# Designing a minibinder against flavin prenyltransferase UbiX

Target, UbiX from Halobacteria: MDPIVLGVSGASGTTLATRTAEALAEHADVYTVVTDGAKSVMDHETDARSHTIDRLETVSESVYDEDDFGAAIASGTFRTAGMVIVPCSMNTLAKLATGLSDSLLTRAADVTFKEDRPLVVVPRESPLGEIHLENMQTVAGRGATVVPPVLGFYYDPEDLDDVVDHVVGKILDRFGLSYDGFERWSPD

Starting binder, 91 residues: SAKVTYDLGEMVLEVEAKESGIVIIELRSEPKNIELIMQAPGLEKLTPEEMEILVDFYLLLMGLEDTPENRKEAEEVIDEAVDEAFEELRR

The predicted pose of the binder on its target:
């Protein structure tokens, strides 16, 4: 299977990013780009940013900073099966909606659009405004699959795992990949 | 748990009710390529903020104008689906 690009931007959902990377890596080489905003969110959501980055590096073929314009994923001649942006910040979403390609992440997304490859975008933000909904519609209208999870912050961590599994399952389905969420994936 | 599915033509509304009182609500539209997933802990009730988000996406995915009448109809459909899911859970 051709490699998959993983974009991690600065929104709540660090666990969603690592769980997605782990699931994709069972099927394909994963080329990951992490924004400065994502690193800032990791500092707030986890005990240490380095732990999250180490997990991404363990499962990914490469992990790039957003200013690494020499990376293979910046070029349309580097063949991929497509791209996932999880979590996708509203700032990143706005850039995608307007076609602004000012970082490695948005460049890779632009390549994915231009090459007509699958793109899955997982926008995460609260509260949502009218412009955020318009940007989702614009990005979806360009052919991306948009999967916005809306999560309450007062819940049991086990309940968060259920929503993470739903989102990861949707991502893998878009690439035609099986997800090992045991009882949910039994075709019986 | 118990799940109900409403096929509304332009969009599918799916509600899963859990014994804990937590509900997972999915609004998905294949034509529009948008799939909203919400987890709500409101003990069989949605907060006004949760309902407002769902109504926003309902109107977007159904292609309906944002009018008070359309918002009220969306809210009633969503409330009915949630109520039905918890009713099914209790059977």

The site centers on a target strand running from T145 to L151, followed by a loop from G152 to Y155. Nearby helices carry L133, M136, Q137 and A140, along with V163, H166, V167 and K170. Every residue numbered above 100 belongs to the target, and the rest belong to the binder.

The starting binder pairs its fourth strand with the target strand through backbone hydrogen bonds from N33, E35, I37 and Q39. Its first helix sets F57 against a hydrophobic patch, while E26 and E35 form salt bridges with K170. All structures and binding effects described here are computed, not measured.

## The paired strands and their flanks

Trial 1. What does I24L/E26L/F57W do to the starting design?

Result: The variant is a much poorer predicted binder. On the third strand, I24 only grazes H166, but E26 pairs with K170, which leucine cannot do. Tryptophan may also be too large for the place F57 occupies among L128, L133, M136 and P148. No reliable binding arrangement emerges, so both explanations remain inferences.

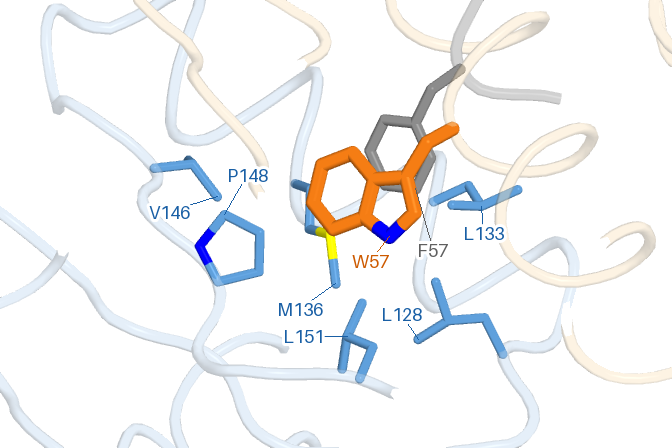
F57W near target L128, L133, M136 and P148, with the old side chain in gray, the new one in orange and target residues in blue. Throughout, dashed lines are the polar contacts of just the one model drawn; only those that persist from model to model count as bonds in the text.

Trial 2. How does N33I/E35L/D56Y, on the pairing strand and first helix, fare?

Result: The modelled interaction gets weaker. I33 rests against A140 and P148, L35 loses the salt bridge to K170, and Y56 touches L133 as the aspartate does. The binder also shifts: K32 and I34 take over the backbone bonds to V146, and L36 replaces I37 opposite V150. The new hydrophobic side chains may encourage a less favorable strand register.

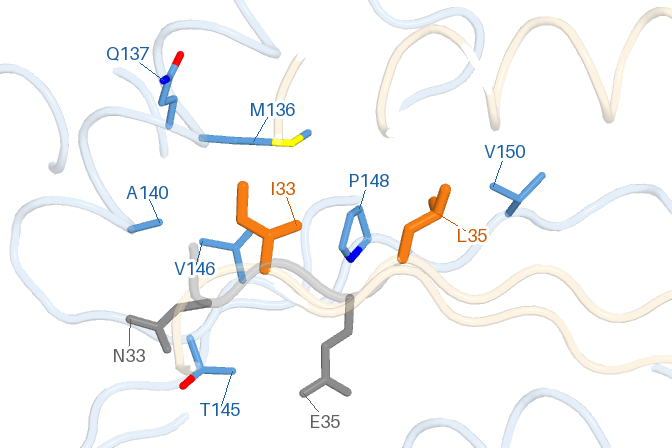
N33I/E35L beside target A140, V146, P148 and V150.

Trial 3. What follows from N33L/I34L/P41R, all on the pairing strand?

Result: These swaps are predicted to be strongly deleterious. In the starting design, N33 bonds to the V146 backbone, I34 sits against A140, and P41 has no lasting contact. The variant cannot be placed with confidence. Losing the strand-favoring, beta-branched isoleucine may contribute, but the three effects cannot be separated.

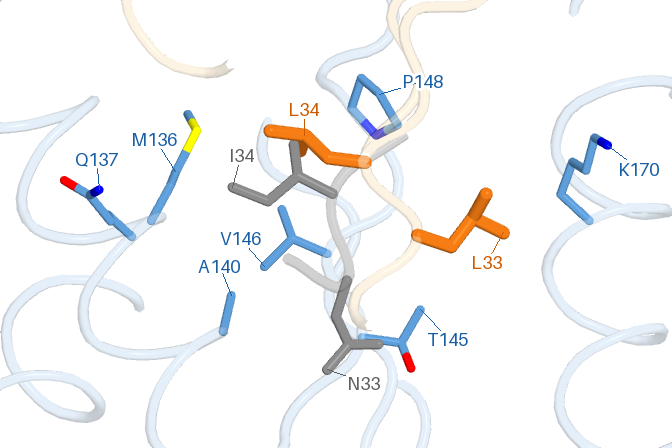
N33L/I34L near target M136, A140 and V146.

Trial 4. What is the effect of Q39V alone?

Result: The swap is computed to be highly unfavorable, so the starting design remains the current lead. Q39 bonds to the V150 backbone and lies against V163, whereas the valine variant yields no dependable complex. Valine generally suits strands, which suggests that the problem is its short reach or branched shape at this spot.

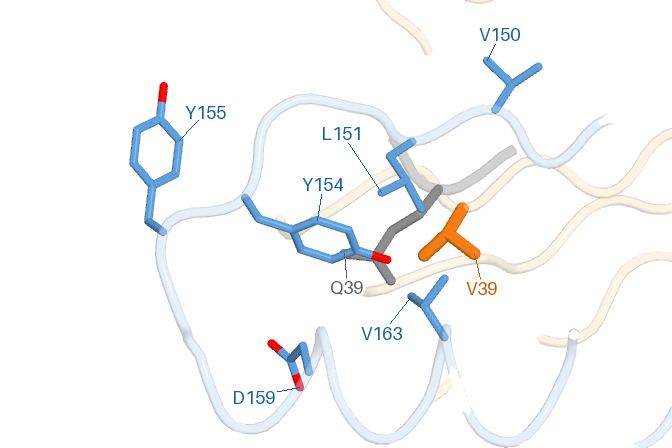
Q39V among target V150, L151 and V163.

Trial 5. What happens with Q39Y/P41Q at the same end of the strand?

Result: This is a better predicted binder and becomes the current lead. Y39 keeps the backbone bond to V150 and adds one to G152. It also packs against L151, V163 and H166 and hydrogen-bonds to that histidine. Q41 meets Y154, and binder E50 now touches G152. A large ring with a polar tip plausibly suits this partly hydrophobic surface, although the gain belongs to the two swaps together.

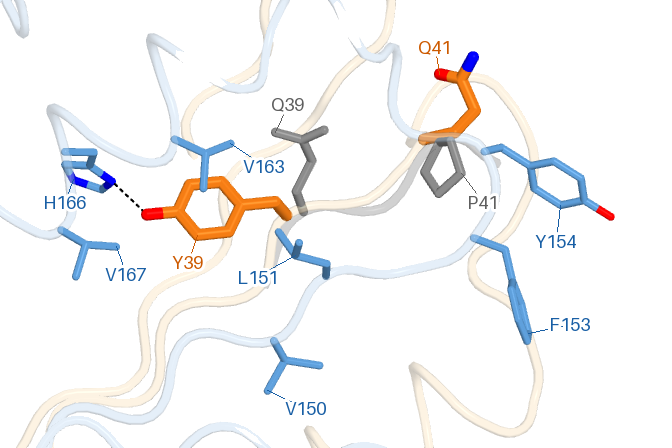
Q39Y/P41Q with target V150, L151, Y154, V163 and H166.

## Across the binder's sheet

Trial 6. How does the current lead respond to S20L/I22W/M38Y?

Result: The modelled interaction gets much weaker. Loop position 20 still has no steady partner. W22, on the third strand, reaches Y154 and V163, and Y38 meets L151 where methionine meets V150. Although I37 gains H166, the binder helix loses its E50 contact with G152 and its I53 contact with V150. The added bulk may be pushing that helix away.

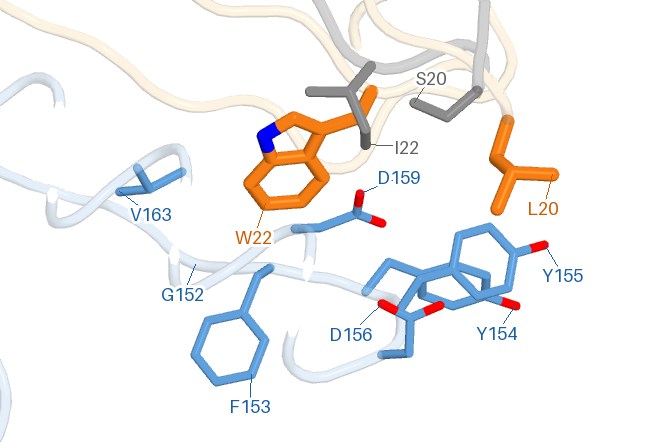
I22W/S20L in the vicinity of target Y154, Y155, D159 and V163.

Trial 7. Does S1T/L36F/E49D change the prediction?

Result: Yes, the combination is computed to be very unfavorable. Neither T1 at the chain's start nor D49 in the helix holds a target contact. On the pairing strand, F36 adds V150 to leucine's contact with P148, but M38 and I53 both lose V150. The ring may gain its place at its neighbors' expense.

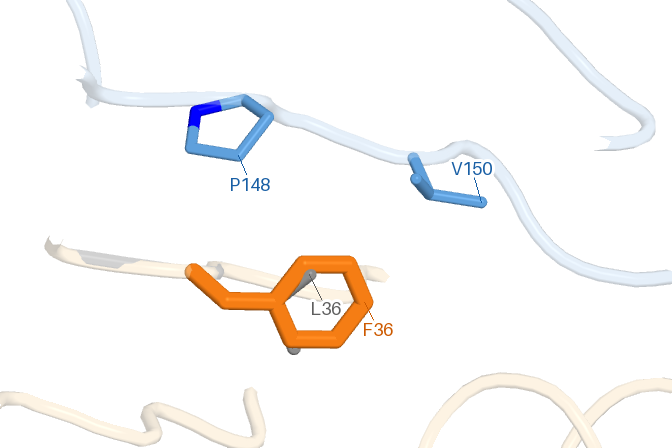
L36F next to target P148 and V150.

Trial 8. What comes of K18H/E26P/I34V, spread over three strands?

Result: The design is a far poorer predicted binder, with no trustworthy placement on the target. In the current lead, K18 merely brushes D162, E26 bonds with H166 and K170, and I34 contacts A140. Proline removes both the charge and a backbone hydrogen-bond donor, so it may disturb the sheet, while valine offers A140 less surface.

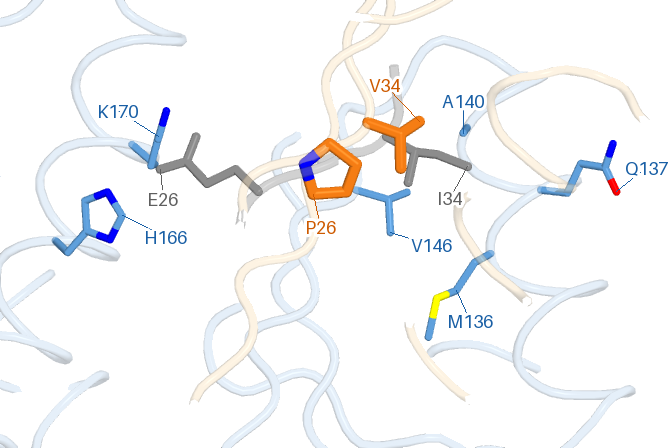
I34V/E26P laid onto the earlier design's pose, with target A140, H166 and K170.

Trial 9. What does the single swap E35T do within the pairing strand?

Result: It is predicted to be beneficial and is carried forward. T35 keeps the backbone bond to V146 but gives up glutamate's packing against V147. Elsewhere, Y39 gains P149, Q41 gains Y155 and T47 gains Y154, while I53 and D56 lose their packing and E26 loses its bond to H166. Threonine's preference for strands may steady the pairing. E35 has no salt bridge to K170 by this stage, so its charge may be easy to spare.

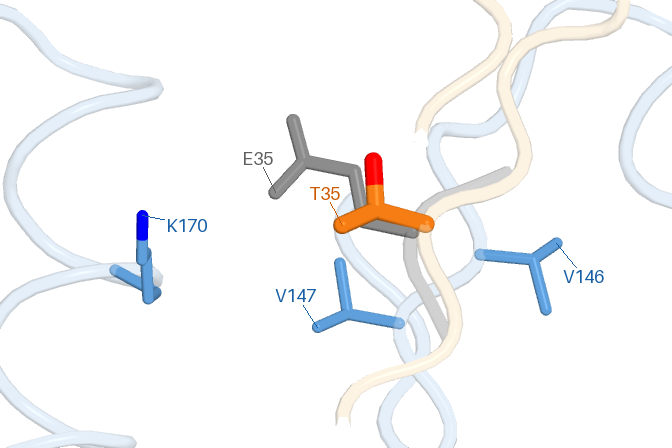
E35T alongside target V146, V147 and K170.

## The binder helix and the target's aromatic loop

Trial 10. How does T47A/E50D/L60M, in the first helix and the loop before it, perform?

Result: The modelled interaction gets stronger, and all three swaps join the current lead. A47 retains the contact with Y154. D50 keeps glutamate's contact with G152 and its hydrogen bond to the F153 backbone, and now packs against F153 too. M60 spans L133 as well as Q137. Binder I34, L36 and E49 also gain contacts, though Y39 loses P149 and Q41 loosens from Y155. Shorter side chains by the loop and a flexible one farther along may seat the helix more closely.

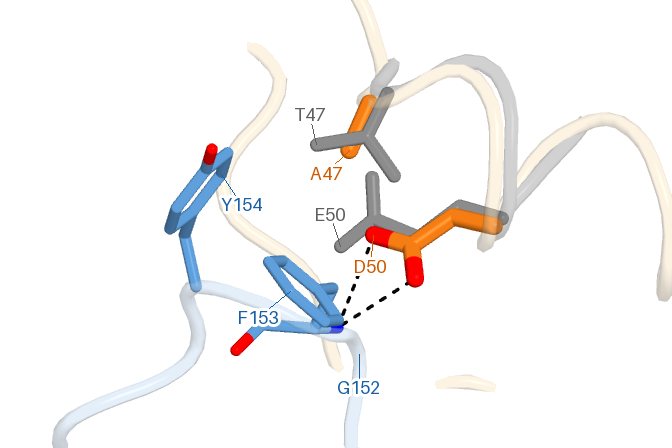
E50D/T47A at target G152, F153 and Y154.

## Side chains along the pairing strand

Trial 11. What is the outcome of E26M/L36I?

Result: The pair is predicted to be severely deleterious, and the complex is no longer well defined. Methionine cannot reproduce the E26 salt bridge to K170, and isoleucine branches earlier than L36, which fits against P148 and V150. Either change could be responsible.

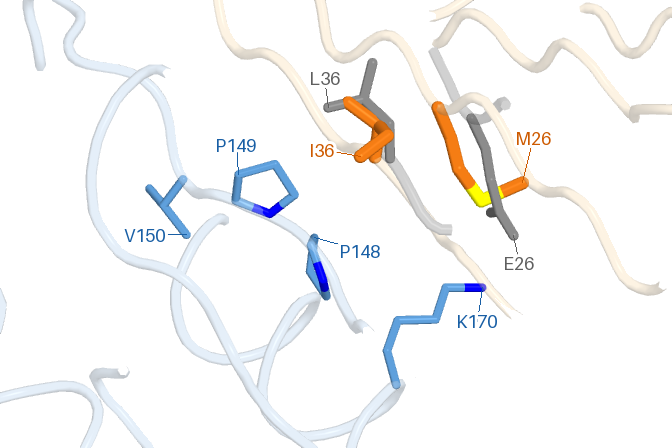
L36I/E26M near target P148, V150 and K170.

Trial 12. How does L36F/Y39R compare with the current lead?

Result: It is a poorer predicted binder. F36 touches the same residues as leucine. R39 preserves the backbone pairing and the V163 contact but turns toward D159 and L160, forming a salt bridge with D162, as does binder K18. Tyrosine's contacts with L151, Y155, H166 and V167 disappear. The new charge pairs may not repay that loss, though F36 could share the blame.

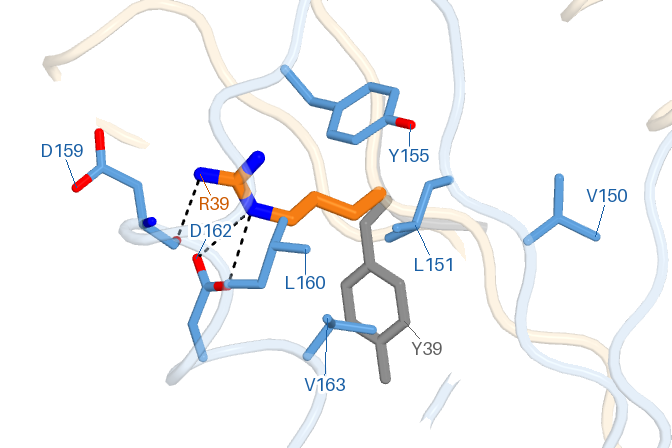
Y39R among target L151, Y155, D159, D162 and V163.

Trial 13. What does N33Y/A47G bring?

Result: The modelled interaction gets far weaker. Y33 makes the same backbone bond to V146 as asparagine, with nothing added by the ring, and G47 loses alanine's contact with Y154. K18 gains a salt bridge to D162, but I34, L36 and Y39 each shed some packing. Glycine may loosen the binder loop, although its effect is not isolated.

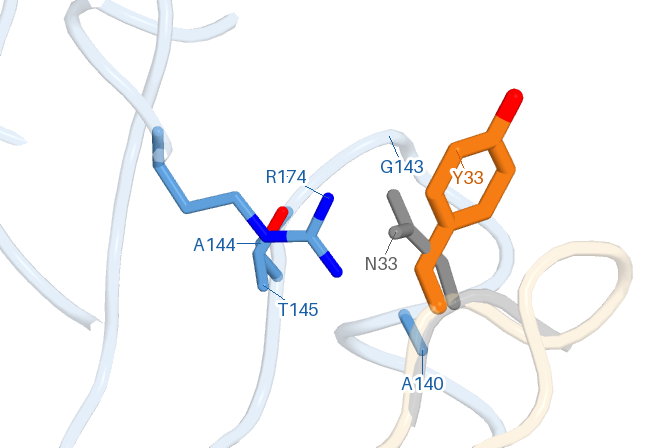
N33Y beside target A140, G143, A144 and T145.

Trial 14. What happens when T35D/Q41K places charges on the strand?

Result: The change is predicted to be roughly neutral and is not kept. D35 retains the V146 backbone bond and touches V147. K41 forms a salt bridge with D159, where glutamine only skims Y154 and Y155. Reduced packing at I34, L36 and I37 may offset these gains.

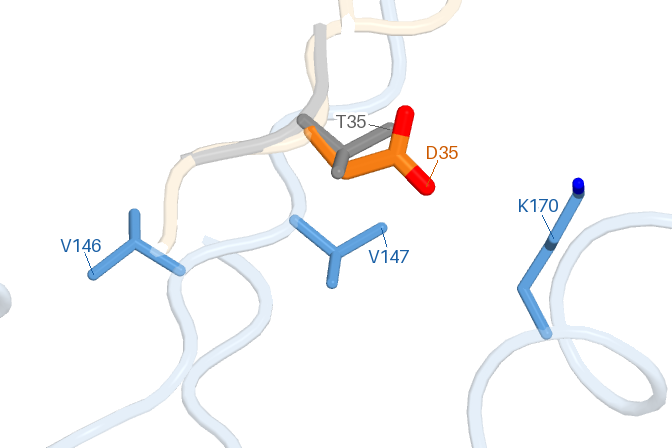
T35D with target V146, V147 and K170.

Trial 15. How does I34R fare by itself?

Result: It is computed to be strongly unfavorable. I34 nestles against M136, Q137 and A140 on a target helix, and with arginine there is no convincing bound arrangement. A long, charged side chain is probably hard to bury against this largely nonpolar patch.

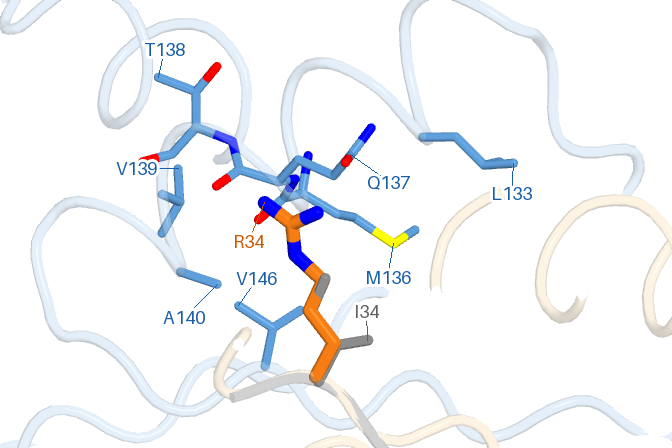
I34R laid onto the earlier design's pose, near target M136, Q137 and A140.

Trial 16. What is the effect of I37T/E49M?

Result: The variant is a much poorer predicted binder, and its position on the target is uncertain. In the current lead, I37 bonds to the backbone of P148 and V150 and packs against V147, H166 and K170, while helix residue E49 rests on F153. Threonine keeps the branching but is smaller and polar, so it may weaken this central packing. A cost from M49 cannot be excluded.

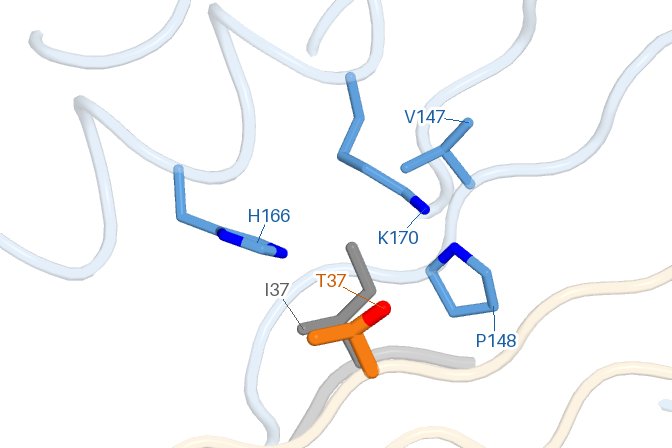
I37T among target V147, P148, H166 and K170.

## What this target wants from a binder

The best design is the one from trial 10. It carries E35T/Q39Y/P41Q/T47A/E50D/L60M and is a far better predicted binder than the start, with a confidently modelled interface.

Final sequence: SAKVTYDLGEMVLEVEAKESGIVIIELRSEPKNITLIMYAQGLEKLAPEDMEILVDFYLMLMGLEDTPENRKEAEEVIDEAVDEAFEELRR

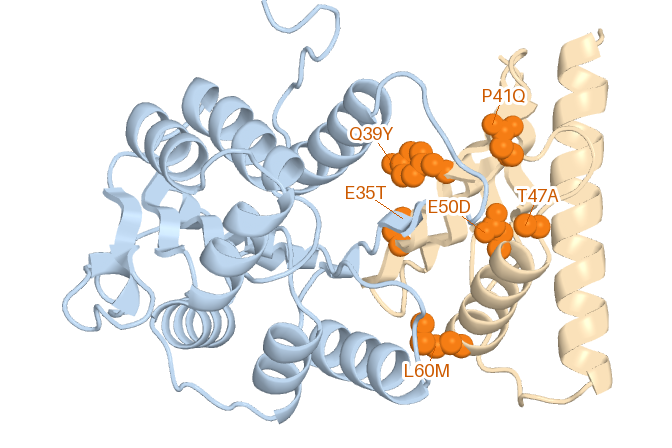
The whole final complex, with the target in pale blue, the binder in pale orange and side chains that differ from the start as orange spheres.

The predictions favor a binder strand, positions 33 to 39, paired with the target backbone from V146 to G152. Along it, they favor aliphatic side chains: I34 against M136 and A140, L36 against P148 and V150, and I37 against V147 and H166. Threonine suits position 35, and tyrosine at 39 combines broad packing with a hydrogen bond to H166.

Around that strand, the favored design has a small A47 on Y154, a short D50 bonding to the F153 backbone, and hydrophobic F57 and M60 near L133. It also keeps acidic E26 opposite K170. Every variant lacking that glutamate is a far poorer predicted binder, though each carries other swaps.

Single swaps argue most directly against arginine at 34 and valine at 39. Combined swaps suggest caution with extra bulk at 22, 36 and 38, hydrophobic replacements at 33, a polar residue at 37, arginine at 39 and glycine at 47. Added salt bridges bring no predicted gain in variants that also give up packing along the strand.